The target is an FMN-binding domain-containing protein from Bacillota.

Target sequence: MKKITVLLLGVCMLLSGCAKSEQKEGTGTYTNANGETTTAKVTLKDGKISKVSIDETAKDKDKTKKELGADYHMKTASGIGKEWNEQVKFFENYVAKHGIEKLELKDNGKAANADVISGCTISVEGFVKAIADAKANAK

Starting minibinder sequence: REELVRFLARYFRLGGTSNPSDRTKERIRRILRRMGIQGPSDSPIRDIVDDLQTTYELFMAQLQ

Predicted structure:
Amino acid sequence: MKKITVLLLGVCMLLSGCAKSEQKEGTGTYTNANGETTTAKVTLKDGKISKVSIDETAKDKDKTKKELGADYHMKTASGIGKEWNEQVKFFENYVAKHGIEKLELKDNGKAANADVISGCTISVEGFVKAIADAKANAK
Amino acid sequence: REELVRFLARYFRLGGTSNPSDRTKERIRRILRRMGIQGPSDSPIRDIVDDLQTTYELFMAQLQ
């Protein structure tokens, strides 16, 4: 009985370790023409995006747009009443659920997808480029 | 608020993009100040134009 119990624990530990080896993480960047740098961090599970974190430098600030939060002061002017960090969080959740394969971009870099622009009206082209770089770097 | 929307609706109708000129940014900044948005410098202006361009496009599509 004790030998069988030890074997079962050892097998469970090995299976748990093997499951972790199928997960990859990567970080990527994209710098736009205005000198703002997007950083994307992705988690891949079985080659598919399961989690993404996106942030971007603010041109004339010493903090990123997520670090600024409400101090970015976009919300009052926004057509959907959402701050930059809120719109990006919405997009992160969309990507974690659907990946980027169904995402359709317009020539101006905006999503054409109704279930994206309902919560993220800013351009996502830079985010997609940073995500692509992050996926290429994933280990 | 209404002033910003009117200004940007005309701007987009005339072919304006989400990357406005420095002169256009200054005009937008003055409008934002009249709306009580006094703290930020230039940083949010491009994202605000970007955001409102999408809203404008959605509105125009619904008129069809």
């Amino acid at each position: 009985m004790k030998k069988i119990t030890v074997l079962l624990l050892g097998v469970c530990m090995l299976l748990s370790g093997c499951a972790k080896s199928e997960q990859k993480e990567g970080t990527g960047t994209y710098t736009n023409a205005n000198g703002e740098t997007t950083t994307a961090k992705v988690t891949l599970k079985d080659g598919k995006i399961s989690k993404v974190s996106i942030d971007e430098t603010a041109k004339d600030k010493d903090k990123t747009k997520k670090e600024l939060g409400a101090d970015y002061h976009m919300k009052t002017a926004s057509g959907i009443g959402k701050e930059w960090n809120e719109q990006v969080k919405f997009f992160e959740n969309y990507v974690a659920k659907h990946g980027i394969e169904k995402l359709e971009l317009k020539d101006n870099g905006k999503a054409a997808n109704a279930d994206v622009i309902s919560g993220c009206t800013i351009s996502v082209e830079g985010f997609v480029k940073a995500i692509a770089d992050a996926k290429a770097n994933a280990k | 608020r209404e002033e910003l929307v009117r200004f940007l609706a005309r701007y987009f109708r005339l072919g304006g993009t989400s990357n406005p000129s420095d002169r256009t940014k200054e005009r937008i900044r003055r409008i934002l100040r009249r709306m009580g948005i006094q703290g930020p410098s230039d940083s949010p202006i491009r994202d605000i134009v970007d955001d409102l361009q999408t809203t404008y496009e959605l509105f125009m599509a619904q008129l069809q």

All structures and effects on binding described here are computed, not measured.

## Mutant 1: D47H

D47H replaces binder Asp47, which forms a salt bridge with target Lys65, hydrogen-bonds to Tyr72 and lies against Tyr72, Met74 and Trp84. According to the structural model, the edit greatly decreases binding. The mutant cannot be placed reliably on the target, possibly because histidine lacks the negative charge that pairs with the lysine.

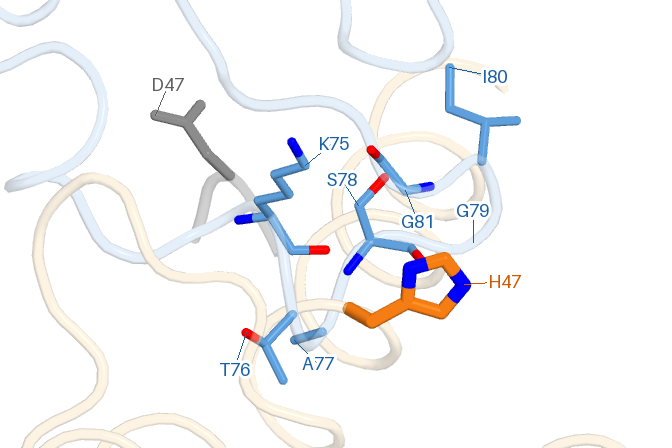
D47H overlaid on the earlier design's pose near target Thr76, Ala77 and Ser78, with the old side chain gray, the new one orange and target residues blue. The close-ups each come from a single predicted structure, whose polar contacts are dashed; only those that persist from model to model count as bonds in the text.

## Mutant 2: E57V

E57V changes binder Glu57, which makes a salt bridge to target Lys106 and a hydrogen bond to Asn108. The edit sharply weakens predicted binding. Valine makes no persistent target contact, probably because it is short and cannot form either polar interaction.

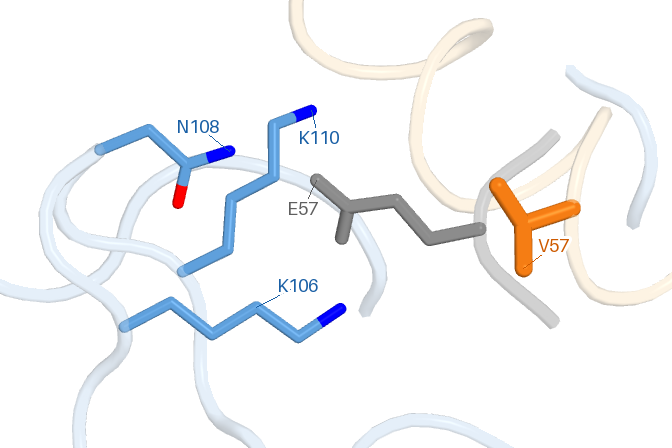
E57V with target Lys106, Asn108 and Lys110.

## Mutant 3: E57R

E57R reverses the charge of the same glutamate beside target Lys106 and Asn108. Its computed effect on binding is negative. Arginine only grazes target Asn108, suggesting that length and polarity cannot substitute for an acid here.

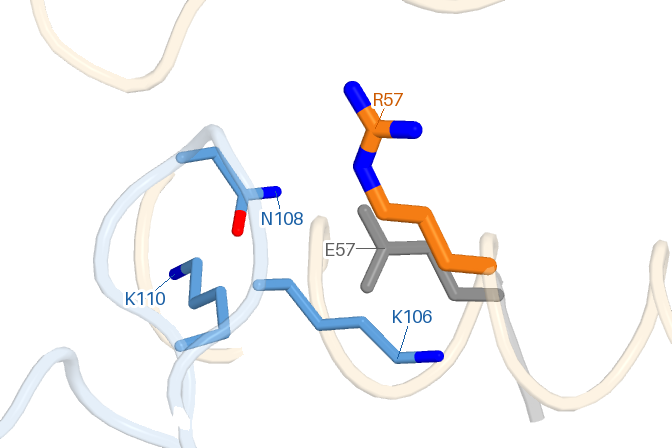
E57R with target Lys106, Asn108 and Lys110.

## Mutant 4: D51Q

D51Q alters binder Asp51, which rests against target Met74 and Ser78 and hydrogen-bonds to Ser78, Gln87, Thr121 and the Gly79 backbone. The model predicts a large decrease in binding. No dependable bound arrangement emerges. Glutamine is longer and neutral, and probably fits poorly among hydrogen-bond donors gathered around a compact carboxylate.

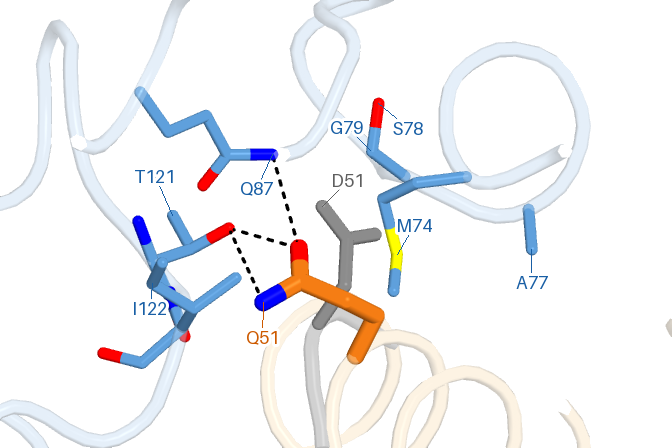
D51Q with target Ser78, Gly79, Gln87 and Thr121.

## Mutant 5: T54Y

T54Y enlarges binder Thr54, which touches target Lys110, Ile117 and Thr121 and hydrogen-bonds to the Thr121 backbone. The edit weakens modelled binding. Tyrosine keeps those neighbours and reaches target Lys106, but its hydrogen bond goes to the Ala111 backbone. The added contact apparently does not compensate for losing threonine's close-range bond.

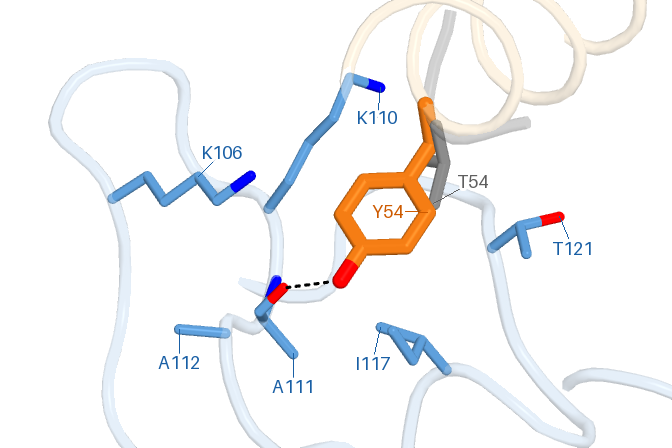
T54Y with target Lys106, Ala111, Ile117 and Thr121.

## Mutant 6: D42E/T54D

D42E/T54D changes binder Asp42, which has no stable target contact, and binder Thr54, which lies against target Lys110, Ile117 and Thr121. The predicted effect on binding is strongly negative.

Binder Glu42 approaches the like charge of target Asp60. Binder Asp54 leaves target Ile117 and Thr121 for salt bridges with Lys106 and Lys110 and a hydrogen bond to Asn108, while binder Asp50 and Glu57 lose their corresponding bonds. The new acid may simply take its neighbours' partners, although neither edit is tested alone.

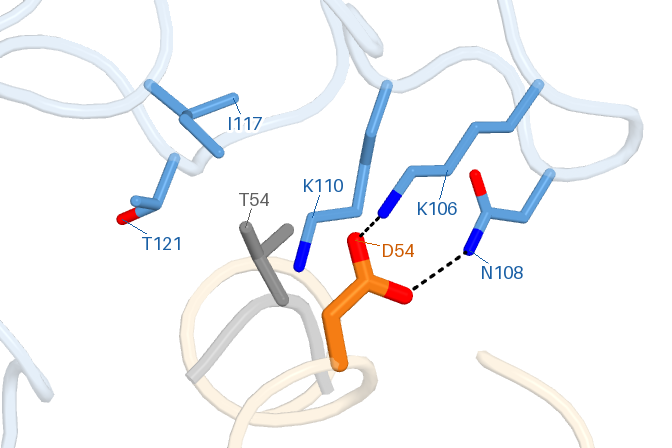
T54D with target Lys106, Asn108, Lys110 and Thr121.

## Mutant 7: D51Y

D51Y puts an aromatic ring in place of binder Asp51, the hydrogen-bond partner of target Ser78, Gly79, Gln87 and Thr121. According to the model, binding falls steeply. As with glutamine, the binder's placement is uncertain, consistent with a site that needs a small, charged acceptor.

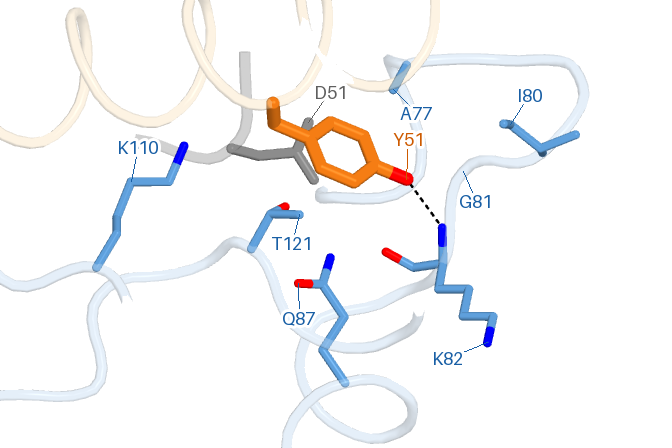
D51Y with target Ala77, Ile80, Gln87 and Thr121.

## Mutant 8: D47T

D47T removes the carboxylate through which binder Asp47 engages target Lys65 and Tyr72. The edit is expected to weaken binding severely. No reliable complex is obtained, and the result suggests that a small polar side chain is insufficient without the charge.

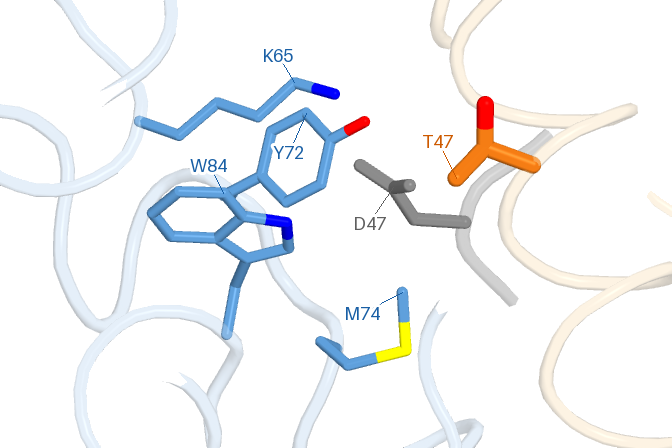
D47T with target Lys65, Tyr72, Met74 and Trp84.

## Mutant 9: D47E/Q53N

D47E/Q53N lengthens the binder acid paired with target Lys65 and shortens binder Gln53, which leans on target Lys110. The computed effect on binding is strongly negative. The new contacts cannot be assigned with confidence. Aspartate's reach may matter as well as its charge, but Q53N could also contribute. The starting design remains the incumbent.

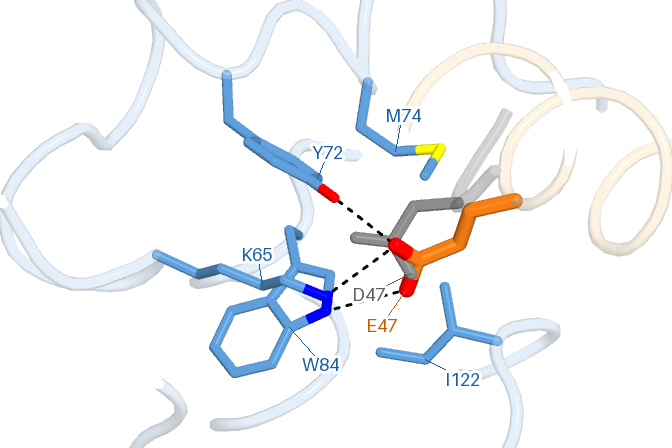
D47E with target Lys65, Tyr72, Met74 and Trp84.

## Mutant 10: P44W

P44W replaces binder Pro44, which sits early in the third helix against target Tyr72. In the structural model, the edit decreases binding. Tryptophan spreads over target Tyr72, His73, Met74 and Ala77 and adds hydrogen bonds, while binder Ile37, Ser43 and Asp47 lose some packing. Its bulk may disturb how the binder sits.

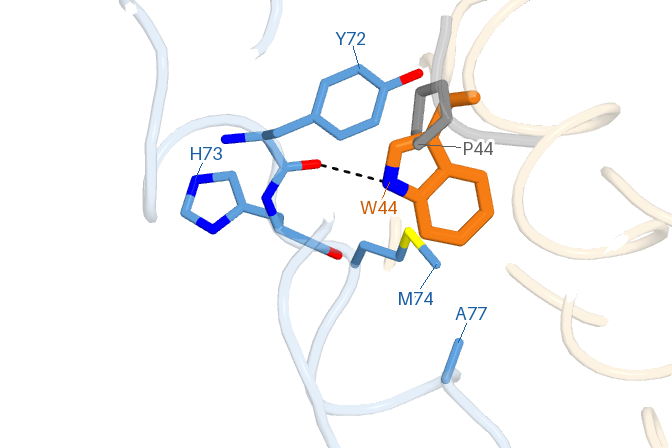
P44W with target Tyr72, His73, Met74 and Ala77.

## Mutant 11: P44L

P44L substitutes leucine for the same proline beside target Tyr72. The edit strengthens predicted binding, and this mutant becomes the incumbent.

Leucine lies against target Tyr72 and Met74 and hydrogen-bonds to Tyr72 through its own backbone, while binder Ser43 gains contact with target Ala58. A flexible, medium-sized hydrophobe plausibly suits this patch. The packing lost with tryptophan is lost here too, so those losses do not explain the opposite outcomes.

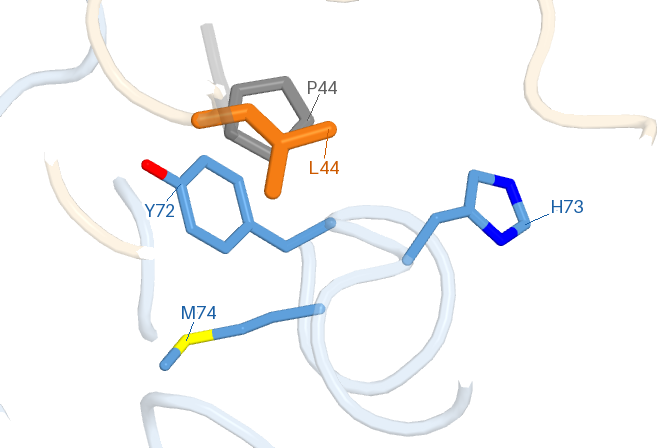
P44L with target Tyr72, His73 and Met74.

## Mutant 12: I48V/T55M

I48V/T55M changes binder Ile48, which touches target Ala77, and binder Thr55, which touches target Gly79. The modelled effect on binding is positive, and both edits are carried forward. Valine retains the alanine contact, while methionine covers target Gly79 and Ile80. Added nonpolar contact is a plausible cause, though this mutant alone cannot separate the edits.

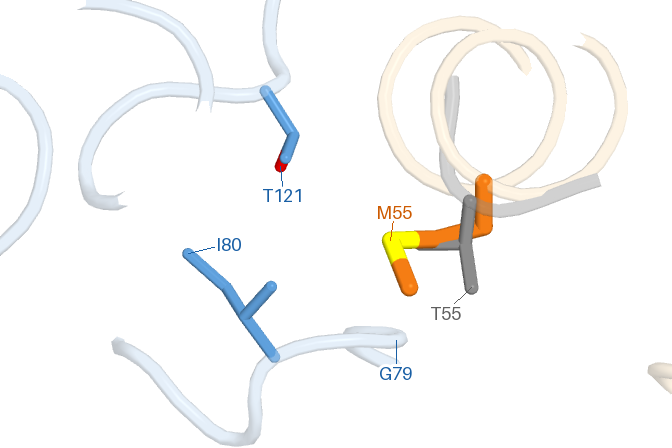
T55M with target Gly79, Ile80 and Thr121.

## Mutant 13: L44F

L44F replaces the binder leucine lying against target Tyr72 and Met74. According to the model, binding decreases relative to the incumbent. Phenylalanine additionally reaches target His73, but binder Ile37 loses that contact and binder Ser43 loses its packing against target Ala58 and Tyr72. As with tryptophan, a rigid ring may fit less comfortably than leucine.

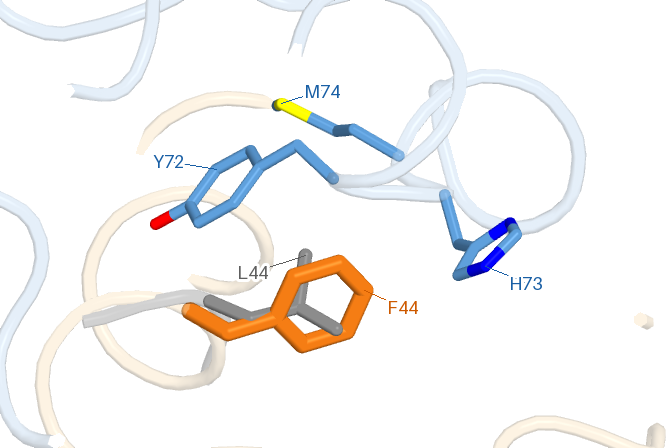
L44F with target Tyr72, His73 and Met74.

## Mutant 14: V48I

V48I restores isoleucine where binder Val48 meets target Ala77. The edit leaves predicted binding essentially unchanged, and the incumbent keeps valine. Isoleucine touches the same alanine. Because the binder still carries Met55, this result points to T55M as the main source of the gain in mutant 12.

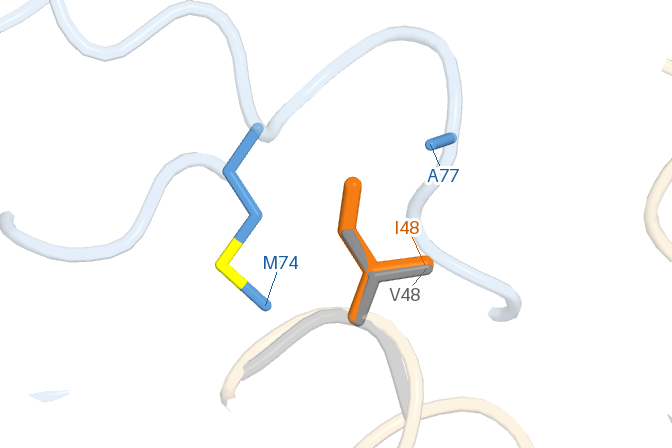
V48I with target Met74 and Ala77.

## Mutant 15: R1M

R1M changes the binder's N-terminal Arg1, which only brushes target Thr76, Ser78 and Gly79. The computed effect on binding is positive, and the edit joins the incumbent. Methionine settles against target Ala77, whose methyl group probably suits a nonpolar neighbour better than a charged one.

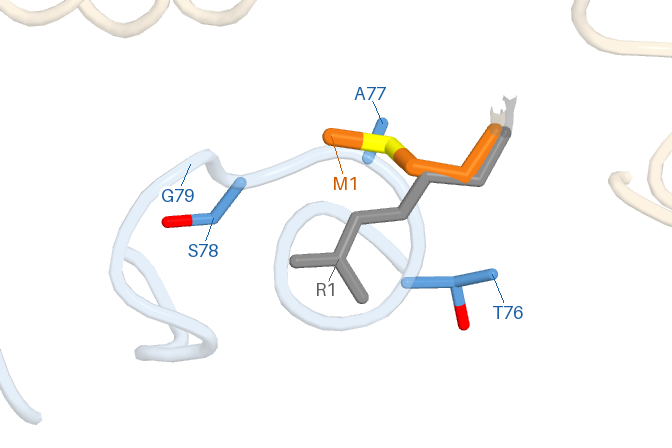
R1M with target Thr76, Ala77, Ser78 and Gly79.

## Mutant 16: G39N

G39N adds a side chain to binder Gly39, a loop residue in marginal contact with target Lys61. According to the model, binding is about the same, so the incumbent stands. Asparagine likewise only skims the lysine, suggesting that this position is peripheral.

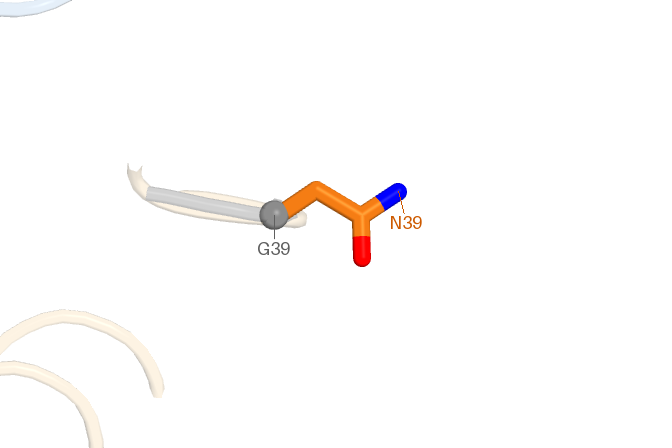
G39N, with no target residue near enough to be drawn.

## Mutant 17: L44Y/D50W

L44Y/D50W replaces binder Leu44, which contacts target Tyr72 and Met74, and binder Asp50, which touches target Ile122 and forms a salt bridge with Lys110. The pair greatly weakens predicted binding and is not kept.

Tyrosine adds contact with target His73, and tryptophan lies along target Asn108, Gly109, Lys110 and Ser123. The salt bridge disappears, as do the hydrogen bonds from binder Ser43 to target Lys59 and Tyr72. Both added bulk and lost charge may contribute.

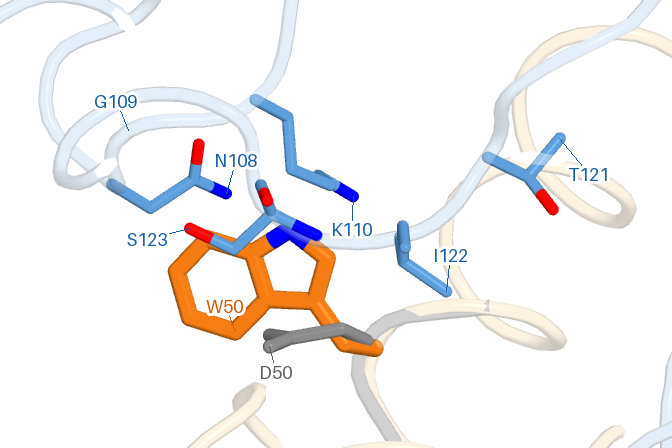
D50W with target Asn108, Gly109, Lys110 and Ser123.

## Final design and target preferences

The best design is mutant 15, which carries R1M/P44L/I48V/T55M and is predicted to bind far better than the start.

Final sequence: MEELVRFLARYFRLGGTSNPSDRTKERIRRILRRMGIQGPSDSLIRDVVDDLQTMYELFMAQLQ

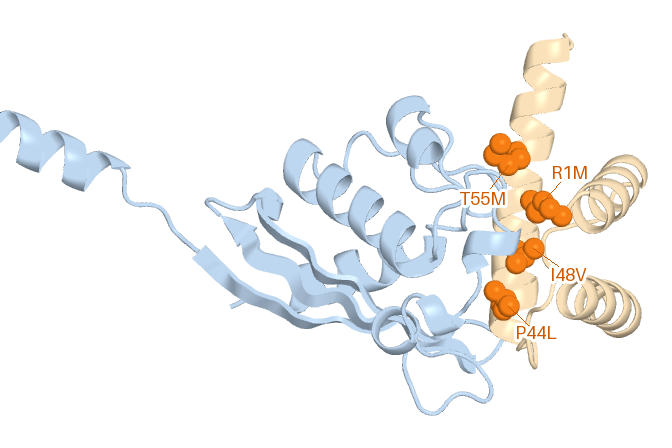
The final complex, with the target pale blue, the binder pale orange and side chains that differ from the start as orange spheres.

The predictions favor a binder whose third helix presents precisely placed acids. Binder Asp47 pairs with target Lys65 and Tyr72 despite the nearby charge of target Glu56. Binder Asp51 bonds to target Ser78, Gly79, Gln87 and Thr121, and binder Glu57 engages target Lys106 and Asn108. Binder Asp50 pairs with target Lys110, although its contribution is not isolated. Among these acids, threonine is favored at position 54, against target Ile117 and Thr121.

Around this polar core, the predictions favor nonaromatic hydrophobic side chains: leucine at binder position 44 for target Tyr72 and Met74, methionine at 55 for target Gly79 and Ile80, and methionine at 1 with valine or isoleucine at 48 for target Ala77. They argue against replacing the acids at binder positions 47, 51 and 57, and against aromatic rings at 44 or 54, even where these touch more of the target. Less certainly, they also disfavor extra acids that compete for lysines already paired.